Interviewer: The target is a bacterial anti-sigma factor antagonist: MGVDGQLIVGNRHELKQKVLDALDDGERKFLIDFASTGYIDSSGLGVLVSLSKKIREVNGELRLAGLNDDLRTLFELTKLDSLFAINESAEEALAAF

The starting binder is a nanobody, numbered sequentially along its chain: QVQLQESGGGLVQAGGSLRLSCTTSGRLSNNYQLSWFRQAPGEEREFVGAILLSADYEYYADSVKGRFTISRDNAKNTFYLQMNSLKTEDTAVYYCAALDLRDYRPTEDDYYWGQGTQVTVSS

This is the structural model for those sequences.
Amino acid sequence: MGVDGQLIVGNRHELKQKVLDALDDGERKFLIDFASTGYIDSSGLGVLVSLSKKIREVNGELRLAGLNDDLRTLFELTKLDSLFAINESAEEALAAF
Amino acid sequence: QVQLQESGGGLVQAGGSLRLSCTTSGRLSNNYQLSWFRQAPGEEREFVGAILLSADYEYYADSVKGRFTISRDNAKNTFYLQMNSLKTEDTAVYYCAALDLRDYRPTEDDYYWGQGTQVTVSS
Repeated sequence: MGVDGQLIVGNRHELKQKVLDALDDGERKFLIDFASTGYIDSSGLGVLVSLSKKIREVNGELRLAGLNDDLRTLFELTKLDSLFAINESAEEALAAF
Repeated sequence: QVQLQESGGGLVQAGGSLRLSCTTSGRLSNNYQLSWFRQAPGEEREFVGAILLSADYEYYADSVKGRFTISRDNAKNTFYLQMNSLKTEDTAVYYCAALDLRDYRPTEDDYYWGQGTQVTVSS
């Protein structure tokens, strides 16, 4: 029985490693909270997509929360918003697990 | 500036296949998202599928998942939409598009669009 992981985005490489380590530890439910994140570039999007794939491969769940208006627009514009489960707040995302 | 040119549209019977091509004016860096959209008369432009080059990751609208595939030939600066098991509701003008996801905050106005190619699926 895994405990749900919550990761705060501050560095995309650090995020990737934290999720991979947690997957190796058997965690399967992930929340990435962007409340302190102002910007994501193409490599950051690439990491998120790669992590989503890895989590799905082991029947895990990934939720995103706390996207500001600019980030919400980015996900909508790229149509990546349909790929992820996105909640307005970390509290809503945790309740949805 | 990115210029895009679609080709390969035409008339095809339901159940058939068609491959669209989109040639770009030059090799695009991995900061781009490449996509296909379509528009039927009187309707809004609808997302079909895209590839996020930074992750080499393809994703599709639910209406076409499993039937359409995106691929690339970097030597020809071309990406493709392979359309299989076509239905009459797939009839539309198909547009390829490119979006630069570099350090800027892109908007809808930042899309580069091709001119479109007509696909007509007859029953």

Designer: None of these binders has been made or tested, so all structures and outcomes are predictions.

Interviewer: What happens with Leu101 to Gln, in the binder's CDR3 loop?

Designer: The mutant ranks worse than the starting design, which remains the running best. Leu101 rests against target Ser42, whereas glutamine only grazes Ser42, Leu45 and Thr78. A polar amide probably suits this partly greasy spot less well than leucine.

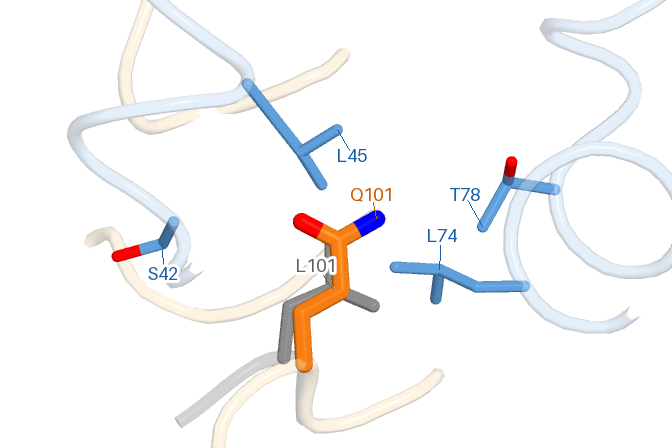
Leu101 to Gln, with the old side chain in gray, the new one in orange, and target Ser42, Leu45, Leu74 and Thr78 in blue. In every panel, a dashed line is a polar contact in that particular model; some don't hold up in repeat predictions, and the text doesn't count them.

Interviewer: How about Leu101 to Asn, together with Asn31 to Ser in CDR1?

Designer: The pair is expected to hurt and is dropped. Asn101 contacts target Ser42 and Leu45 and makes a backbone-to-backbone hydrogen bond with Ser42, but binder position 31 loses its own hydrogen bond to that serine. Either mutation could be responsible.

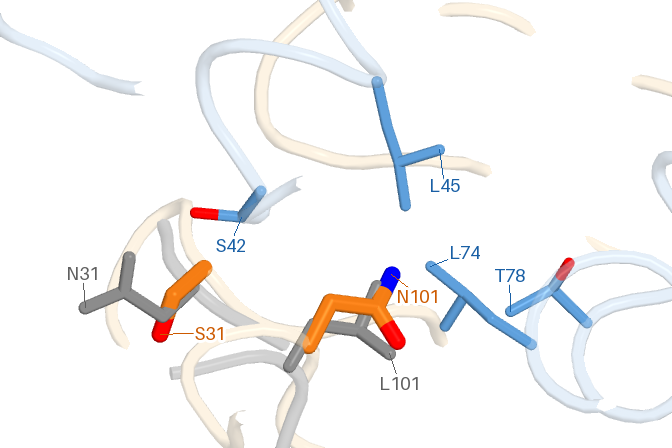
Leu101 to Asn and Asn31 to Ser, with target Ser42, Leu45, Leu74 and Thr78.

Interviewer: And Asn30 to Thr in CDR1, with Asp103 to Phe in CDR3?

Designer: It ranks about the same, so neither is kept. Position 30 gives up a faint contact with target Ser42, position 103 picks up one with Tyr39, and binder Ala55 gains contact with target Val49. Both mutated positions appear peripheral.

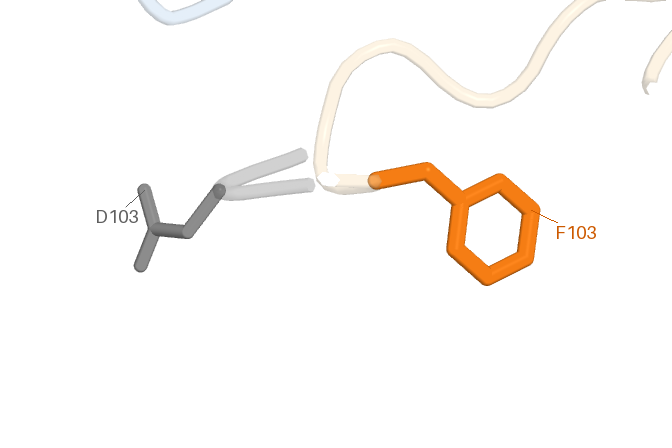
Asp103 to Phe, with the old binder laid onto the new pose and no target residue close enough to draw.

Interviewer: What does Leu101 to Ser do?

Designer: It gives a far poorer predicted binder. Leucine lies against target Ser42, but this mutant cannot be placed reliably on the target, so there are no new contacts to interpret. Losing both bulk and hydrophobic character is a plausible cause. Leucine stays.

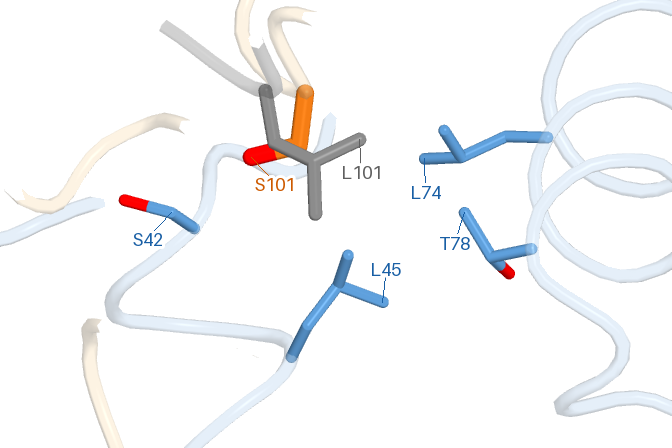
Leu101 to Ser, with target Ser42, Leu45, Leu74 and Thr78.

Interviewer: What about its neighbor, Arg102 to Asp?

Designer: This ranks better and becomes the running best. Arginine has no stable target contact, while aspartate hydrogen bonds to both the backbone and side chain of target Ser42. Binder Leu52 also gains contact with target Val49, although binder Asn31 loses its bond to Ser42. A short carboxylate is a good hydrogen bond acceptor, which seems to outweigh sitting near the like charge of target Asp41.

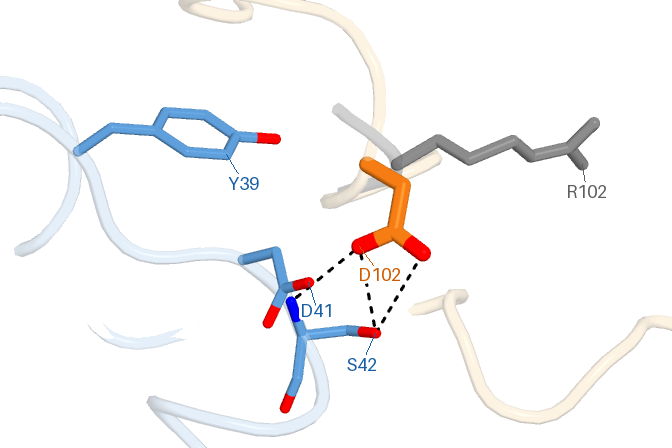
Arg102 to Asp, with target Tyr39, Asp41 and Ser42.

Interviewer: On that background, how does Pro106 to Leu in CDR3 fare?

Designer: It is expected to make little difference, and proline stays. Pro106 nestles against target Leu74 and Leu77; leucine merely brushes them and Thr73. Binder Leu99 and Tyr111 also lose their close fit against Leu77, so the larger side chain brings no tighter packing.

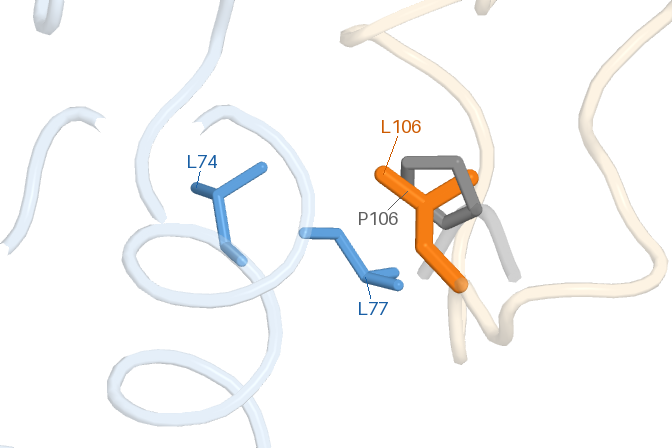
Pro106 to Leu, with target Leu74 and Leu77.

Interviewer: And Asn31 to Gly in CDR1, with Arg105 to His in CDR3?

Designer: That is a better predicted binder, and both mutations carry forward. Position 31 grazes target Ser42 before and after. His105 stays against target Asp70 but lacks arginine's salt bridge, and binder Pro106 loses contact with target Leu77. These contacts do not explain the gain, and neither mutation can be credited alone.

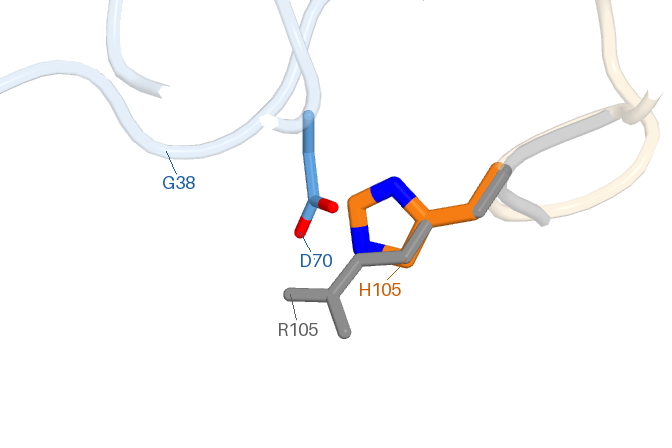
Arg105 to His, with target Gly38 and Asp70.

Interviewer: What comes of Gly31 to Val, plus Tyr57 to Trp in CDR2?

Designer: The mutant ranks far worse than the running best. Val31 still only skims target Ser42. Trp57 keeps target Val49 but trades Leu83 for Lys53, while binder Ala55 gains Val49. The bigger ring may fit the hydrophobic patch poorly, or valine may restrict a loop shape that glycine allows. Both are dropped.

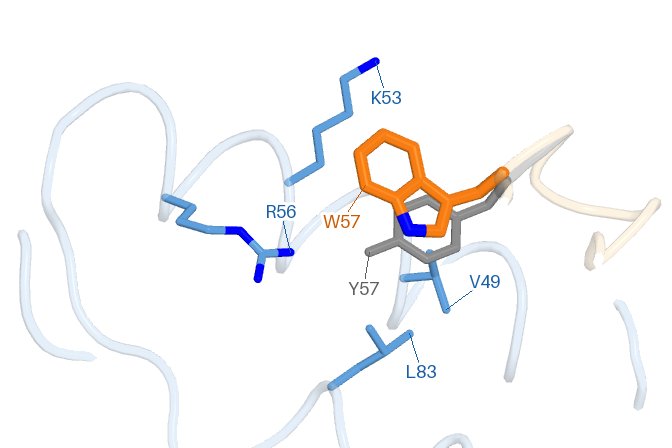
Tyr57 to Trp, with target Val49, Lys53, Arg56 and Leu83.

Interviewer: What about Leu101 to Asn by itself, on the running best?

Designer: It is expected to hurt a great deal. Asparagine retains the contact with target Ser42 and adds Leu45, while binder Tyr59 and Glu108 gain contacts with target Thr78 and Leu77, respectively. Added contacts need not be favorable, though. Glutamine, serine and asparagine all fall short here, suggesting that the site needs nonpolar surface, and leucine stays.

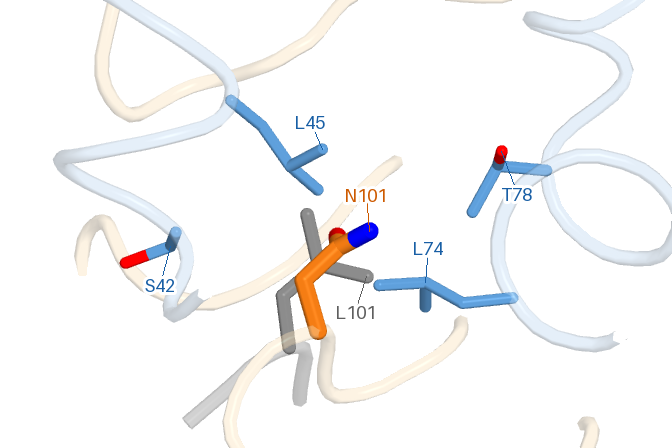
Leu101 to Asn, with target Ser42, Leu45, Leu74 and Thr78.

Interviewer: And Leu52 to Ala, in CDR2?

Designer: The result is a far poorer predicted binder, which is set aside. Leu52 spans Leu45 and Val49 on one face of a target helix, while alanine makes no lasting contact. Its methyl group is presumably too short to cover that hydrophobic surface.

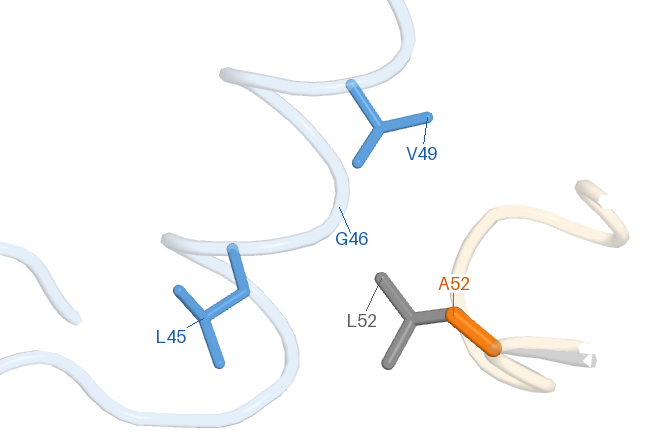
Leu52 to Ala, with target Leu45, Gly46 and Val49.

Interviewer: How do Ala55 to Gly and Tyr59 to Val in CDR2 fare, with Glu108 to Asp in CDR3?

Designer: Together they rank far worse, and none is kept. Tyr59 hydrogen bonds to the backbone of target Thr78 and lies across Lys79, Leu80 and Leu83; valine retains only Lys79. Gly55 loosens alanine's contact with target Gly46, and position 108 stays marginal beside target Leu77.

Elsewhere, binder Leu52 loses its helix contacts, and binder Gln33 shifts its hydrogen bond from the backbone of target Thr78 to that of Leu77. New contacts from binder Tyr57 and Leu101 apparently do not compensate. The lost ring at 59 is a reasonable suspect, but it is not isolated.

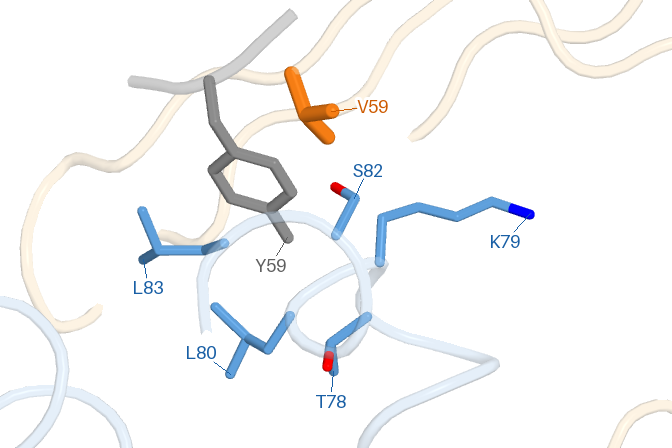
Tyr59 to Val, with target Thr78, Lys79, Leu80, Ser82 and Leu83.

Interviewer: What about Tyr57 to Ser with Tyr59 to His?

Designer: This is a comparable predicted binder, so the running best stands. His59 preserves tyrosine's contacts, including the hydrogen bond to the backbone of target Thr78, which suggests another polar ring can serve. Ser57 gives up target Val49 and Leu83 for a hydrogen bond to Lys53. Meanwhile, binder Ala55 gains target Val49, and binder Tyr111 loses its packing against target Leu77. The exchanges may roughly cancel.

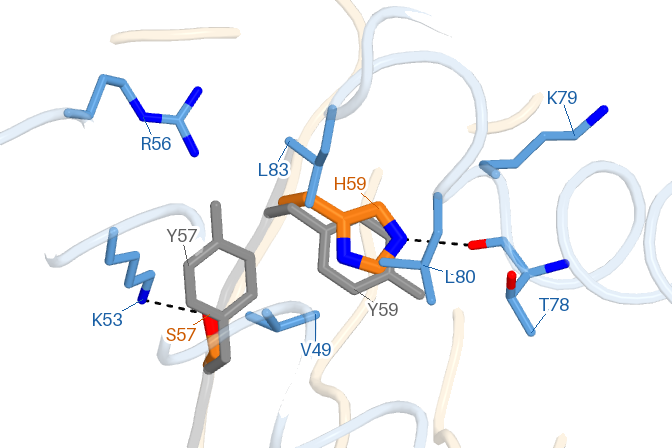
Tyr59 to His and Tyr57 to Ser, with target residues including Val49, Lys53, Thr78 and Leu83.

Interviewer: What does Asp102 to Gly do in CDR3?

Designer: It is expected to hurt badly, so aspartate stays. The hydrogen bonds to target Ser42 vanish, leaving a glancing contact with Tyr39. Binder Leu101 and Pro106 gain target Thr78 and Leu77, respectively, and the like-charge pairing with target Asp41 is gone, but the Ser42 bonds seem to matter more. Glycine may also make the loop too flexible.

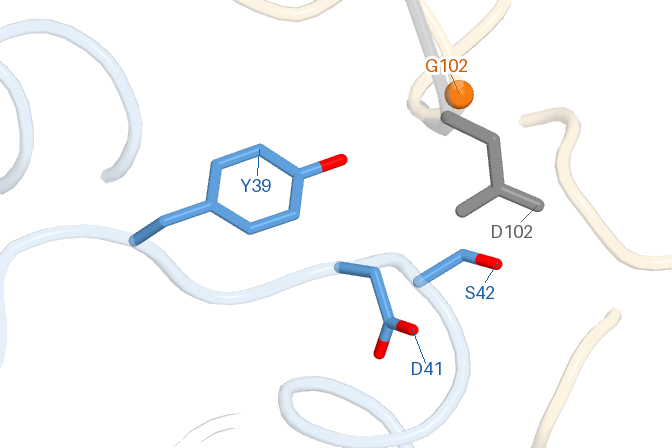
Asp102 to Gly, with target Tyr39, Asp41 and Ser42.

Interviewer: And Gly31 to Ser, with Tyr104 to Arg and Tyr111 to Phe in CDR3?

Designer: The mutant ranks about level with the running best and is not adopted. Position 31 still skims target Ser42, and Arg104 leans on target Tyr39 as tyrosine does. Phe111 stays against target Leu77 but loses the hydrogen bond to its backbone, hinting that this bond is dispensable.

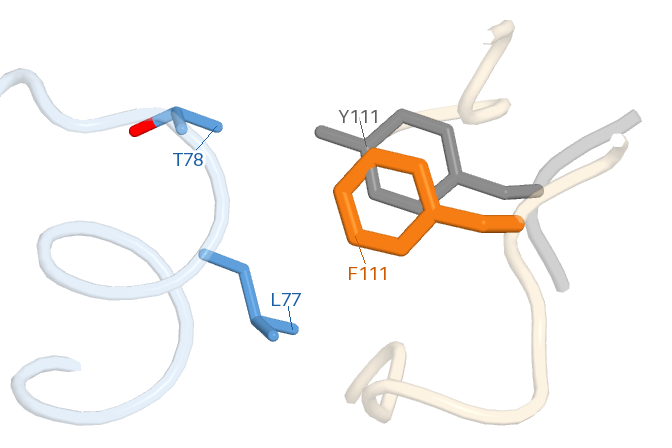
Tyr111 to Phe, with target Leu77 and Thr78.

Interviewer: How about Ser54 to His in CDR2, with Leu99 to Ile and Tyr111 to Lys in CDR3?

Designer: They are expected neither to help nor to hurt much, and none carries forward. His54 loses serine's hydrogen bond to the backbone of target Ser42 but lies against Ser42 and Ser43. Ile99 and Lys111 preserve the contacts with target Leu77; lysine, like tyrosine, offers a carbon stretch ending in a hydrogen bond donor. Binder Leu52 trades target Leu45 for Leu80, while binder Phe37 and Tyr59 gain packing with target Lys79 and Thr78, respectively.

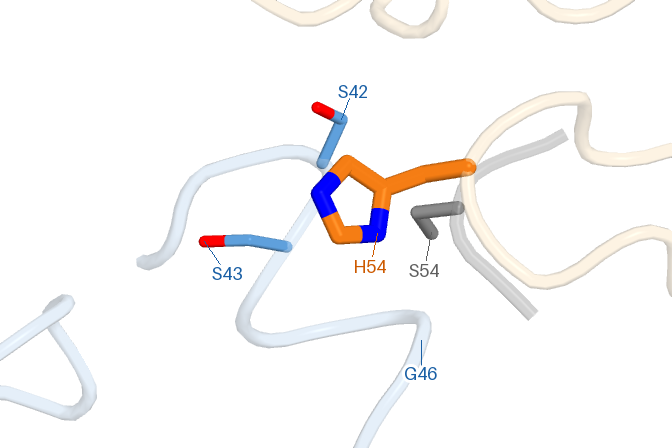
Ser54 to His, with target Ser42, Ser43 and Gly46.

Interviewer: What happens with Tyr57 to Phe, Asp103 to Leu and Tyr111 to Phe?

Designer: This mutant ranks better and becomes the running best. Phe57 keeps target Val49 and Leu83, and Phe111 keeps Leu77 without the hydrogen bond. Leu103 brushes target Tyr39, whereas aspartate has no stable contact. Binder Leu52 moves from target Leu45 to Leu80, binder Tyr59 settles against target Thr78, and binder Leu99 loses target Leu77. Shedding polar groups may lower the cost of displacing water, but no single mutation can take the credit.

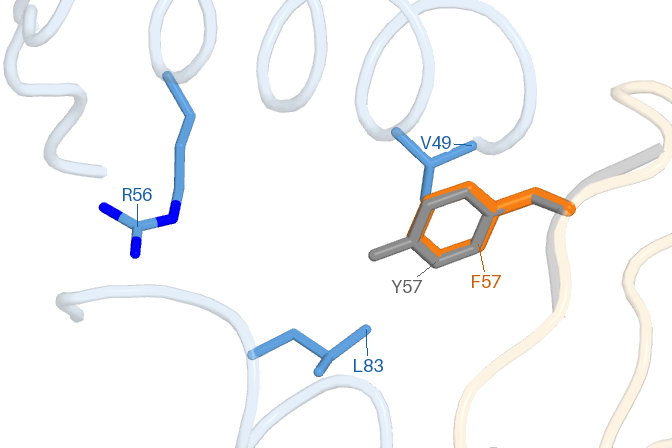
Tyr57 to Phe, with target Val49, Arg56 and Leu83.

Interviewer: Which design is best overall?

Designer: That last mutant, a far better predicted binder than the start, with a confidently modelled interface. It carries Asn31 to Gly, Tyr57 to Phe, Arg102 to Asp, Asp103 to Leu, Arg105 to His and Tyr111 to Phe: QVQLQESGGGLVQAGGSLRLSCTTSGRLSNGYQLSWFRQAPGEEREFVGAILLSADFEYYADSVKGRFTISRDNAKNTFYLQMNSLKTEDTAVYYCAALDLDLYHPTEDDFYWGQGTQVTVSS

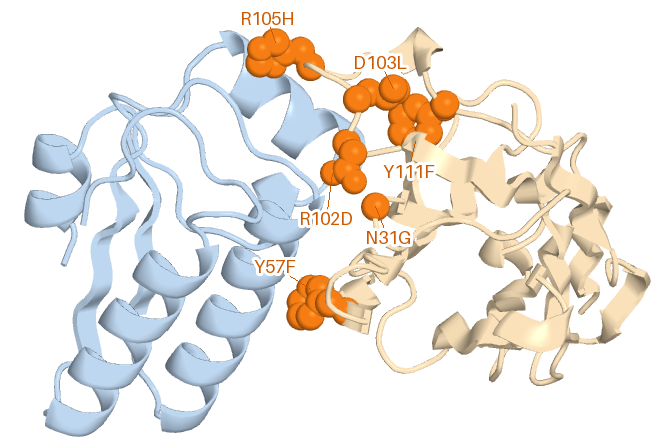
The final complex, with the target in pale blue, the binder in pale orange, and side chains that differ from the start as orange spheres.

Interviewer: So what does this target want from a binder?

Designer: The predictions most clearly favor three binder residues, each supported by single mutations: Asp102 to hydrogen bond with target Ser42, a nonpolar Leu101 beside it, and Leu52 to reach the hydrophobic surface around target Val49.

Evidence from combined mutations is less direct. It favors a hydrogen-bonding ring, tyrosine or histidine, at binder position 59, facing target Thr78 through Leu83. Phenylalanine suits position 57 against target Val49 and Leu83, and position 111 against target Leu77, though both tolerate alternatives. Binder Gly31, Leu103 and His105 belong to favorable combinations, but their individual worth is unknown.

The predictions argue against small or amide-bearing polar residues at 101, trimming 52 to alanine, and removing the carboxylate at 102. More tentatively, they discourage tryptophan at 57 and valine at 59.